# Fitting a helical minibinder to a hemerythrin domain

How can a small helical protein cover a greasy patch while satisfying the polar and charged groups around it? This site poses that problem, with leucines and phenylalanines lying among threonines, asparagines, a glutamate and an arginine. The target is the hemerythrin HHE cation binding region from Gammaproteobacteria, and the binder has 63 residues and two helices.

Target: MKVVQQMNFIRWSDQYSVNIKLIDDQHKHLIKLINKMHEIILVGGNQKKVELIIEKLFEYTNYHFKTEEKLLETYSYPNWQIHRKEHDDLLKQLLKLKVRLVKGSTTVSLEVFAFLNNWLVNHILASDKKYSSYLNSKGVF

Starting binder: DDDDDDSSSSSRRRRLELMLLRGFSMANMMAQEAAASGDEEAQKMASNFMKMMMKFMKLLEQQ

Structure prediction before any mutation:
């Protein structure tokens, strides 16, 4: 019996929450996509499956960043420009990695995975937590 | 100068890939624990460990 596809590389816990349901739901979806990419790499999936999940991750990350940036700007979060720059820097780096993936060895696929994993965990646990109380004080949950 | 180098170069690469995945799982746990504690030294250690993992992965790519 195989339970591999139910195994979670990143498990959601309440310390990831920014106490804003829309954003928490999007963070859960990003984590789900990263866990799927981990599973594909772990079982030695073919390159086309890796490319497809990376494309989904890129598209959803961009969508999520636009949601966050609109929210932070709309409520005038004092550091919204710094937060946006973090997003812009990530998307620029992801694009470079995505271009390299076309020639991809499995090492390039691991590099994209590791970059997204490291970025997501650190960004949610640090930068996104910083705006939580501010937006909650403006009535955003 | 031996011959049993081997056959298992793709097997060795796969083992290194799996070790890297385990290392990134460890780095995630360290980051999560450091964030929960608020300990700046733990946060620095978690960041340094992740940087080391990224460096080893890039060295593997050069191979």
């Amino acid at each position: 019996m195989k339970v591999v596809q139910q195994m979670n590389f990143i498990r959601w816990s309440d310390q990831y929450s920014v106490n804003i349901k829309l954003i928490d739901d999007q963070h859960k979806h990003l984590i789900k996509l990263i866990n799927k990419m981990h599973e594909i790499i772990l079982v030695g999936g073919n390159q086309k499956k890796v490319e497809l999940i990376i494309e989904k991750l890129f598209e959803y990350t961009n969508y999520h960043f636009k949601t966050e940036e609109k929210l932070l700007e709309t409520y005038s979060y004092p550091n919204w420009q710094i937060h946006r720059k973090e997003h812009d820097d990530l998307l620029k780096q992801l694009l470079k990695l995505k271009v390299r993936l076309v020639k991809g060895s499995t090492t390039v696929s691991l590099e994209v995975f590791a970059f997204l994993n490291n970025w997501l965990v650190n960004h949610i646990l640090a930068s996104d937590k910083k705006y939580s109380s501010y937006l909650n004080s403006k009535g955003v949950f | 100068d031996d011959d049993d180098d081997d056959s298992s170069s793709s097997s060795r690469r796969r083992r290194l890939e799996l070790m890297l995945l385990r290392g990134f799982s460890m780095a995630n746990m360290m980051a999560q624990e450091a964030a929960a504690s608020g300990d700046e030294e733990a946060q620095k250690m978690a960041s340094n460990f992740m940087k080391m993992m990224m460096k080893f992965m890039k060295l593997l790519e050069q191979q």

All structures and outcomes here come from computational prediction, with no assay behind them. Each step edits the reference, the best design so far. Edited residues belong to the binder, and the residues they touch belong to the target.

## The surface around target Leu110

Step 1 changes leucine 20 to tryptophan and methionine 50 to leucine. Leu20 only grazes Leu110, while Met50 rests on Asn118. The modelled interface improves, and this becomes the reference. Trp20 covers Leu110 and Ala114, whereas Leu50 hardly reaches Asn118. The broad ring probably buries more nonpolar surface, though neither edit is tried alone.

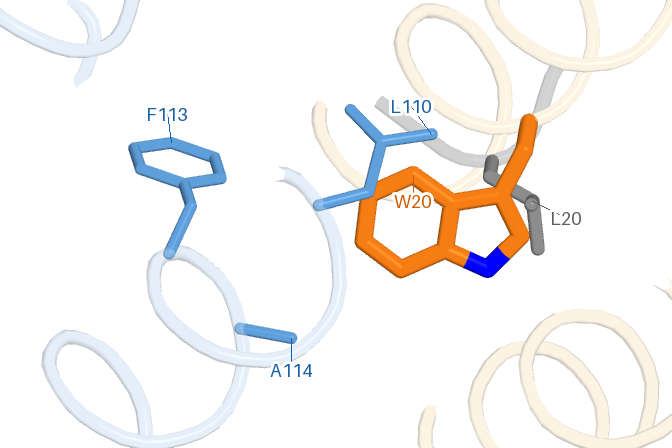
Leucine 20 to tryptophan beside target Leu110, Phe113 and Ala114, with the old side chain gray, the new one orange and target residues blue. Here and below, any dashes link polar atoms that lie close in one sampled model; a bond that most other predictions lack is treated as absent in the text.

Step 2 changes arginine 13 to glutamate and methionine 57 to proline. Arg13 hydrogen-bonds to Ser105 and Thr107, and Met57 lies against Leu110 and Glu111. The pair is predicted to impair binding and is dropped. Glu13 finds no lasting partner, and binder Glu17 loses its bond to target Thr106. Pro57 keeps methionine's contacts but may strain the second helix.

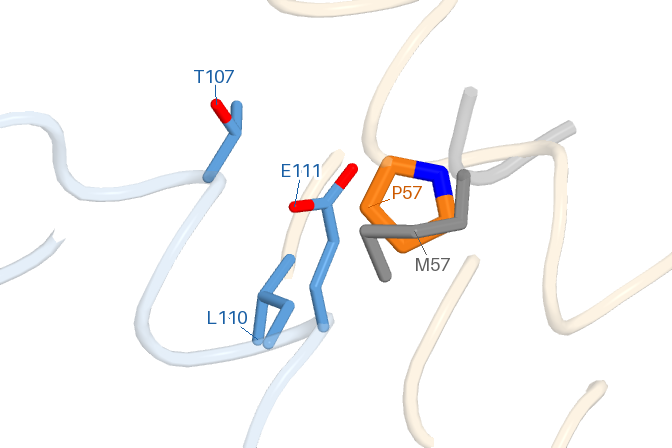
Methionine 57 to proline, with target Thr107, Leu110 and Glu111.

Step 3 changes only methionine 57 to aspartate, at the same contact with Leu110 and Glu111. This is predicted to destabilize the complex severely, so the reference stands. No reliable binding geometry emerges. Aspartate likely offers too little nonpolar surface to Leu110 and repels Glu111.

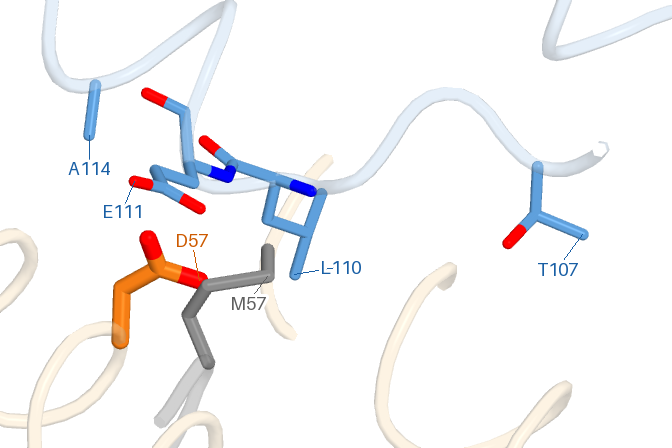
Methionine 57 to aspartate, with target Thr107, Leu110, Glu111 and Ala114.

## The pocket between target Ile41 and Phe113

Step 4 changes arginine 14 to valine, leucine 18 to tryptophan and leucine 21 to glutamine. Arg14 hydrogen-bonds to the backbone of Ile41 and Leu42, Leu18 brushes Leu42, and Leu21 nestles among His38, Ile41, Leu42 and Phe113. The modelled interface deteriorates sharply, and the variant is discarded. Its placement is uncertain, but lost backbone bonds, added bulk or an amide in a greasy pocket could each contribute.

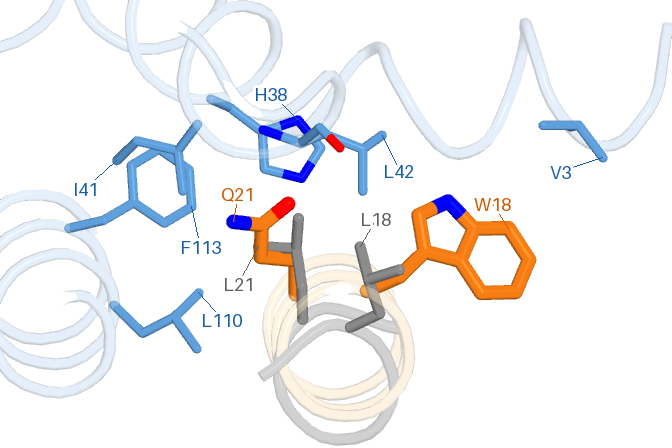
Leucine 21 to glutamine and leucine 18 to tryptophan, with target His38, Ile41, Leu42 and Phe113 among the neighbors.

Step 5 changes glutamate 17 to aspartate, leucine 21 to threonine and alanine 35 to glutamine. Glu17 bonds to Thr106 and Thr107 and leans on Leu110, Leu21 fills its pocket, and Ala35 skims Gln15. Predicted binding is greatly impaired, and nothing is kept. The model cannot dock this variant convincingly. Aspartate may fall short of the threonines, and Thr21 may underfill the pocket.

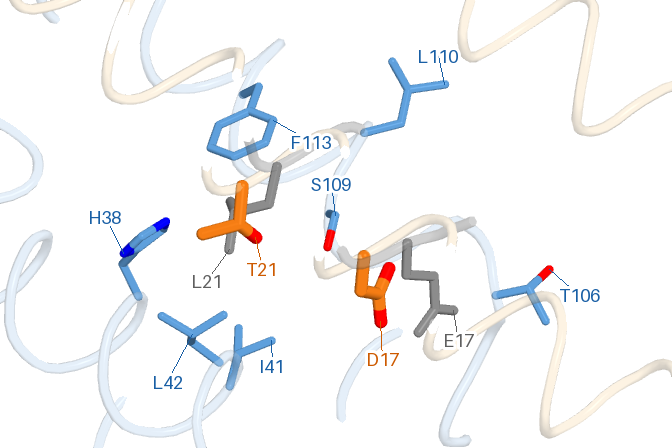
Leucine 21 to threonine and glutamate 17 to aspartate, near target Ile41, Leu42, Thr106 and Leu110.

Step 6 changes leucine 21 to lysine, phenylalanine 24 to tyrosine and serine 25 to glutamine. Beside the pocket-filling Leu21, Phe24 contacts Phe9, Phe113, Ala114, Asn117 and Asn118, while Ser25 touches Phe9 and bonds to His38. The set is predicted to destabilize the complex strongly and is rejected. No dependable pose remains. Burying lysine's charge is a plausible cause, though the edits cannot be separated here.

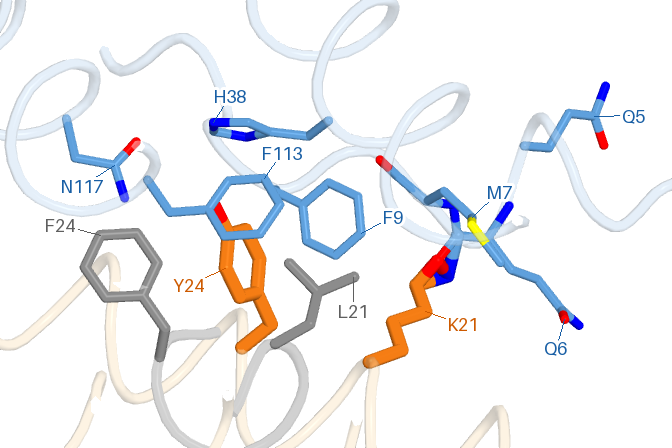
Phenylalanine 24 to tyrosine and leucine 21 to lysine, near target Phe9, His38, Phe113 and Asn117.

Step 7 changes leucine 21 to alanine and asparagine 28 to lysine. Leu21 occupies the pocket, and Asn28 rests on Phe9 and bonds to Asn117. The modelled interface deteriorates badly, leaving the reference in place. Again the docking is uncertain. Alanine would leave a cavity, and lysine may fit poorly where the short amide sat.

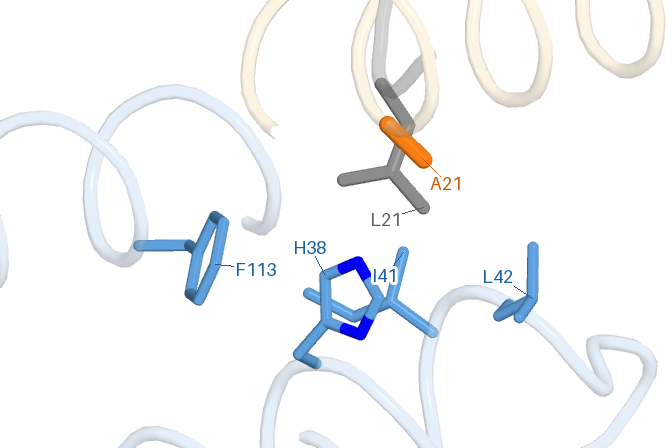
Leucine 21 to alanine, laid onto the earlier design's pose, with target His38, Ile41, Leu42 and Phe113.

## The polar rim

Step 8 changes only phenylalanine 24 to tyrosine, where the ring lies among Phe9, Phe113, Ala114, Asn117 and Asn118. The edit is predicted to improve binding and enters the reference. Tyr24 keeps the nonpolar packing and adds hydrogen bonds to both asparagines, so its hydroxyl seems to suit this boundary between greasy and polar surface. That points to the other edits in step 6 as the trouble.

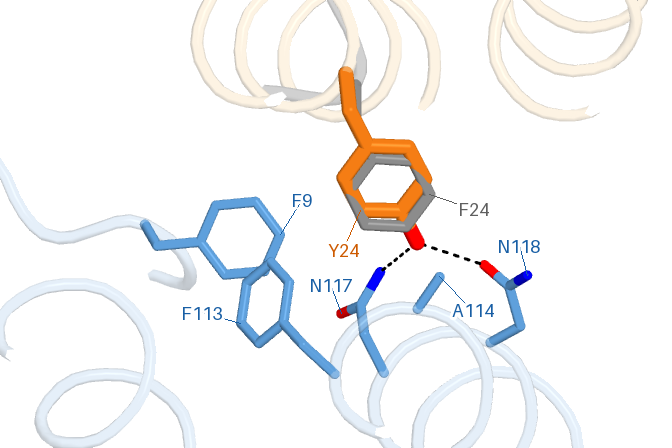
Phenylalanine 24 to tyrosine, with target Phe9, Phe113, Ala114, Asn117 and Asn118.

Step 9 changes arginine 13 to threonine and leucine 18 to isoleucine. Arg13 bonds to Thr107, and Leu18 now sits against Leu42. Predicted binding is essentially unchanged, and neither edit is adopted. Ile18 still meets Leu42, while Thr13 loses touch with the target, suggesting that the arginine's bond matters little.

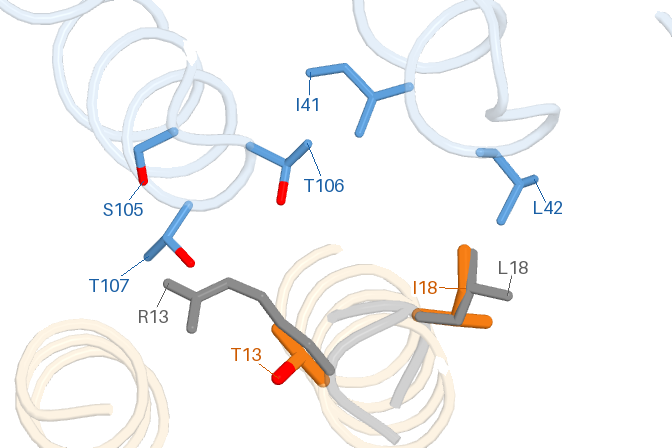
Leucine 18 to isoleucine and arginine 13 to threonine, near target Ile41, Leu42 and Thr107.

Step 10 changes serine 25 to threonine, glutamate 33 to aspartate and glutamate 61 to lysine. Ser25 meets Phe9 and His38, Glu33 has no steady partner, and Glu61 touches Thr107 near the like-charged Glu111. Together they are predicted to stabilize the complex, giving a new reference. Thr25 keeps serine's contacts, Asp33 stays clear, and Lys61 forms a salt bridge with Glu111, although it lies near the positive Arg100. Binder Gln32 also gains a bond to the target backbone at Phe9. The charge reversal is a likely contributor, but it is not isolated.

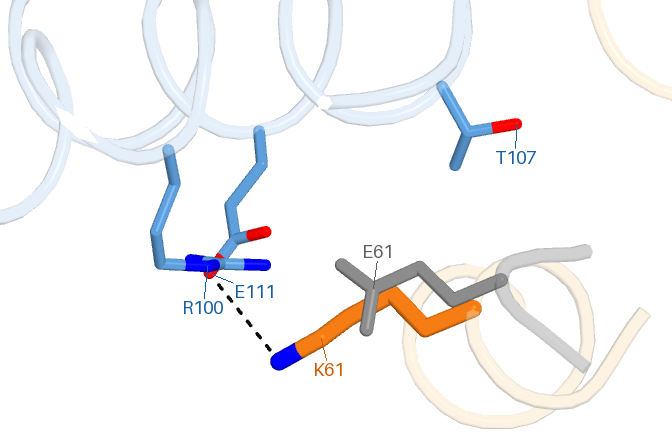
Glutamate 61 to lysine, with target Arg100, Thr107 and Glu111.

## The second helix and the periphery

Step 11 changes methionine 19 to arginine, glutamate 40 to lysine and methionine 54 to glutamine. Only Met54 has a steady contact, with Ala114. The modelled interface holds about level, so the reference stays. None of the new residues engages the target, and binder Leu60 settles against target Thr107. The Met54 contact appears dispensable.

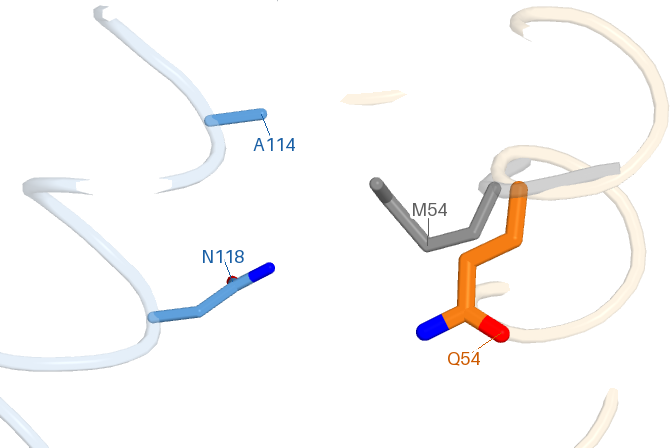
Methionine 54 to glutamine, with target Ala114 and Asn118.

Step 12 changes alanine 36 to valine, leucine 50 to methionine and methionine 57 to aspartate. Ala36 grazes Gln15, Leu50 has no regular contact, and Met57 covers Leu110 and Glu111. The combination is predicted to impair binding heavily and is set aside. Val36 just brushes Ser13, while Met50 and Asp57 hold no contacts. Given step 3, the aspartate probably explains the loss.

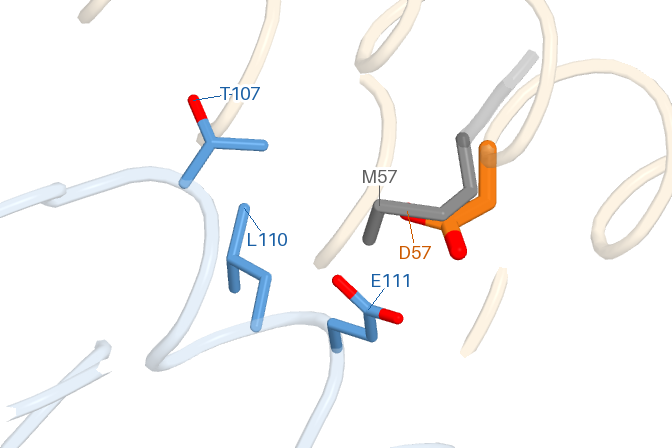
Methionine 57 to aspartate, beside target Thr107, Leu110 and Glu111.

Step 13 changes leucine 60 to glutamine, where leucine lightly touches Thr107 and Leu110. The modelled interface deteriorates, so leucine stays. Gln60 makes no lasting contact. Such a faint original contact hardly explains the result, though leucine may shield the patch's edge or support the binder's fold.

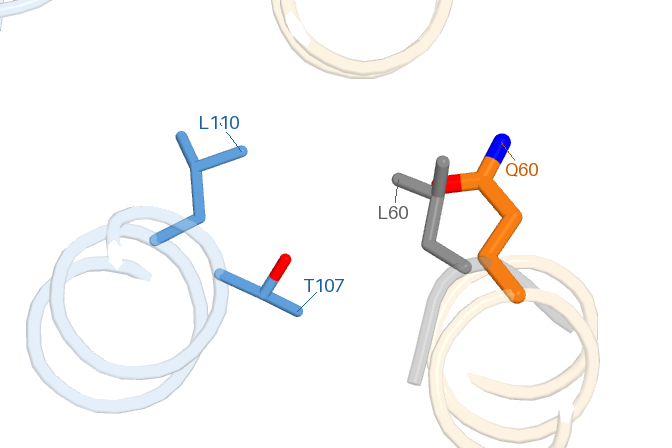
Leucine 60 to glutamine, with target Thr107 and Leu110.

Step 14 changes aspartate 4 to glutamate, in a loop with no steady target contact. The predicted complex is about as stable as before, and the edit is not kept. Glu4 also stays clear. Binder Arg14 loses its bonds to the target backbone, which suggests they are not essential.

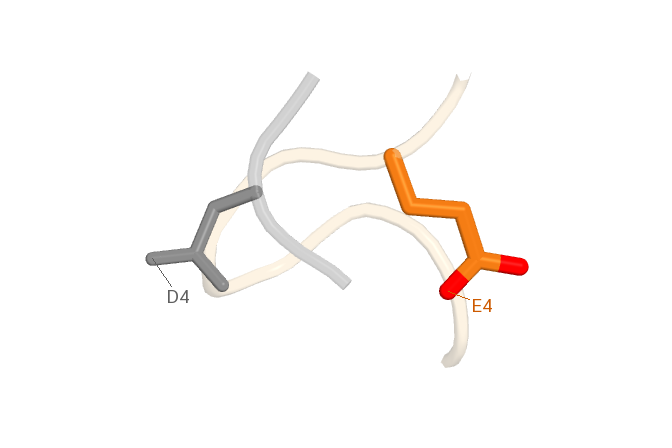
Aspartate 4 to glutamate, with the old binder laid onto the new pose and no target residue close enough to draw.

Step 15 changes asparagine 48 to lysine and methionine 57 to aspartate. Asn48 is free of the target, while Met57 rests on Leu110 and Glu111. A large destabilization of the complex is predicted, and both edits are dropped. Neither new residue holds a contact, and aspartate is again the likely cause.

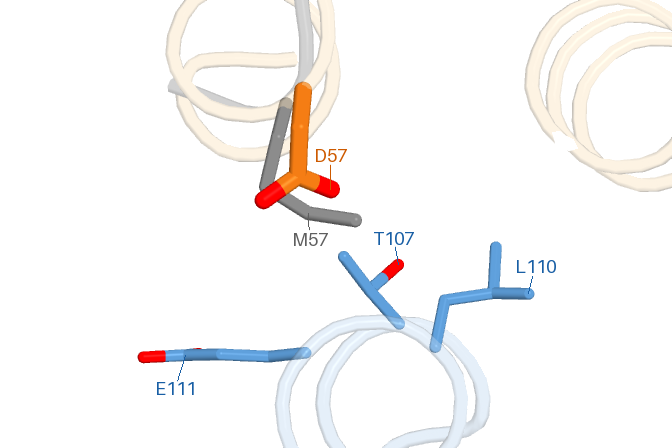
Methionine 57 to aspartate, near target Thr107, Leu110 and Glu111.

## The nonpolar center

Step 16 changes only leucine 21 to alanine, amid His38, Ile41, Leu42 and Phe113. Predicted binding is drastically impaired, and the reference remains. The binder has no trustworthy placement. Since alanine adds neither charge nor polarity, lost filling of the pocket seems sufficient.

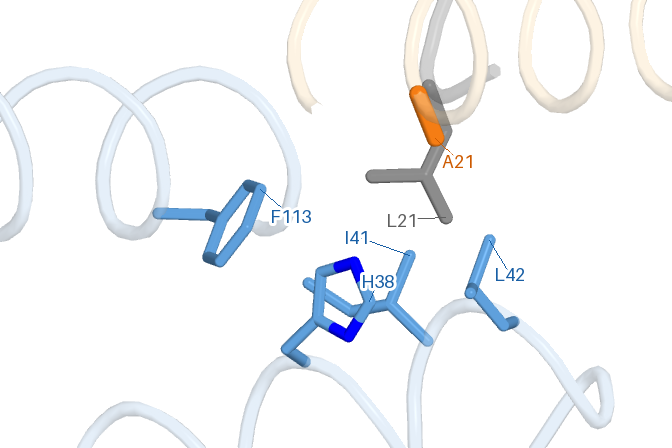
Leucine 21 to alanine, with target His38, Ile41, Leu42 and Phe113.

Step 17 changes tryptophan 20 to leucine, methionine 54 to glutamate and methionine 57 to glutamine. Trp20 covers Leu110 and Ala114, Met54 touches Ala114, and Met57 meets Leu110 and Glu111. The modelled interface deteriorates steeply, and the variant is rejected. Leu20 scarcely reaches Leu110, Glu54 lies on Leu110 and Ala114, and Gln57 retains only Leu110. Binder Arg14 and Glu17 also lose hydrogen bonds. Thinner, more polar cover over this patch probably hurts, though no single edit can be blamed.

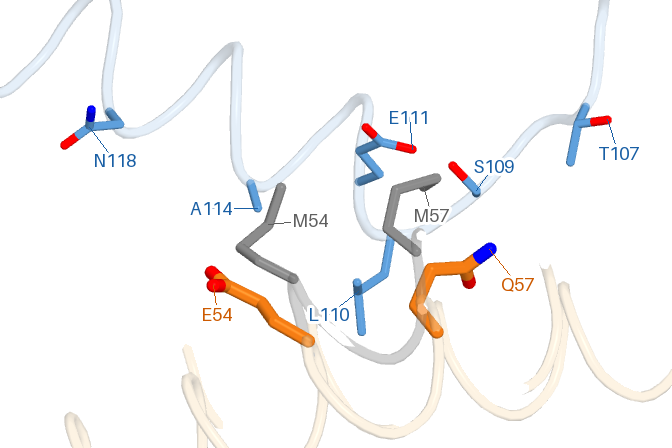
Methionine 57 to glutamine and methionine 54 to glutamate, near target Leu110, Glu111 and Ala114.

## What the target asks of a binder

The best design is the reference from step 10, which also carries the edits of steps 1 and 8. It is predicted to bind far better than the start, with a confidently modelled interface.

Final binder: DDDDDDSSSSSRRRRLELMWLRGYTMANMMAQDAAASGDEEAQKMASNFLKMMMKFMKLLKQQ

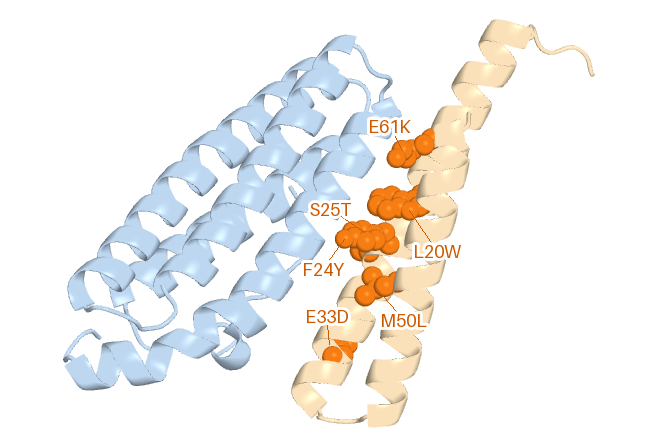
The whole final complex, with the target pale blue, the binder pale orange and side chains that differ from the start as orange spheres.

The predictions favor a well-filled nonpolar center. Binder Leu21 fills the pocket formed by target His38, Ile41, Leu42 and Phe113, and binder Trp20 and Met57 cover target Leu110, with Leu60 at the edge. At binder position 24, they favor tyrosine, which both packs and bonds to target Asn117 and Asn118.

Around that center, the best model pairs binder Glu17 with target Thr106 and Thr107, binder Thr25 with target His38, binder Asn28 with target Asn117, and binder Lys61 with target Glu111, although their individual contributions are untested. Binder positions 4, 13, 18, 19, 40 and 54 appear more tolerant. The predictions argue against small, polar or charged replacements for binder Leu21, against glutamine at 60, and against an acid at 57, where the binder faces a leucine and a glutamate together.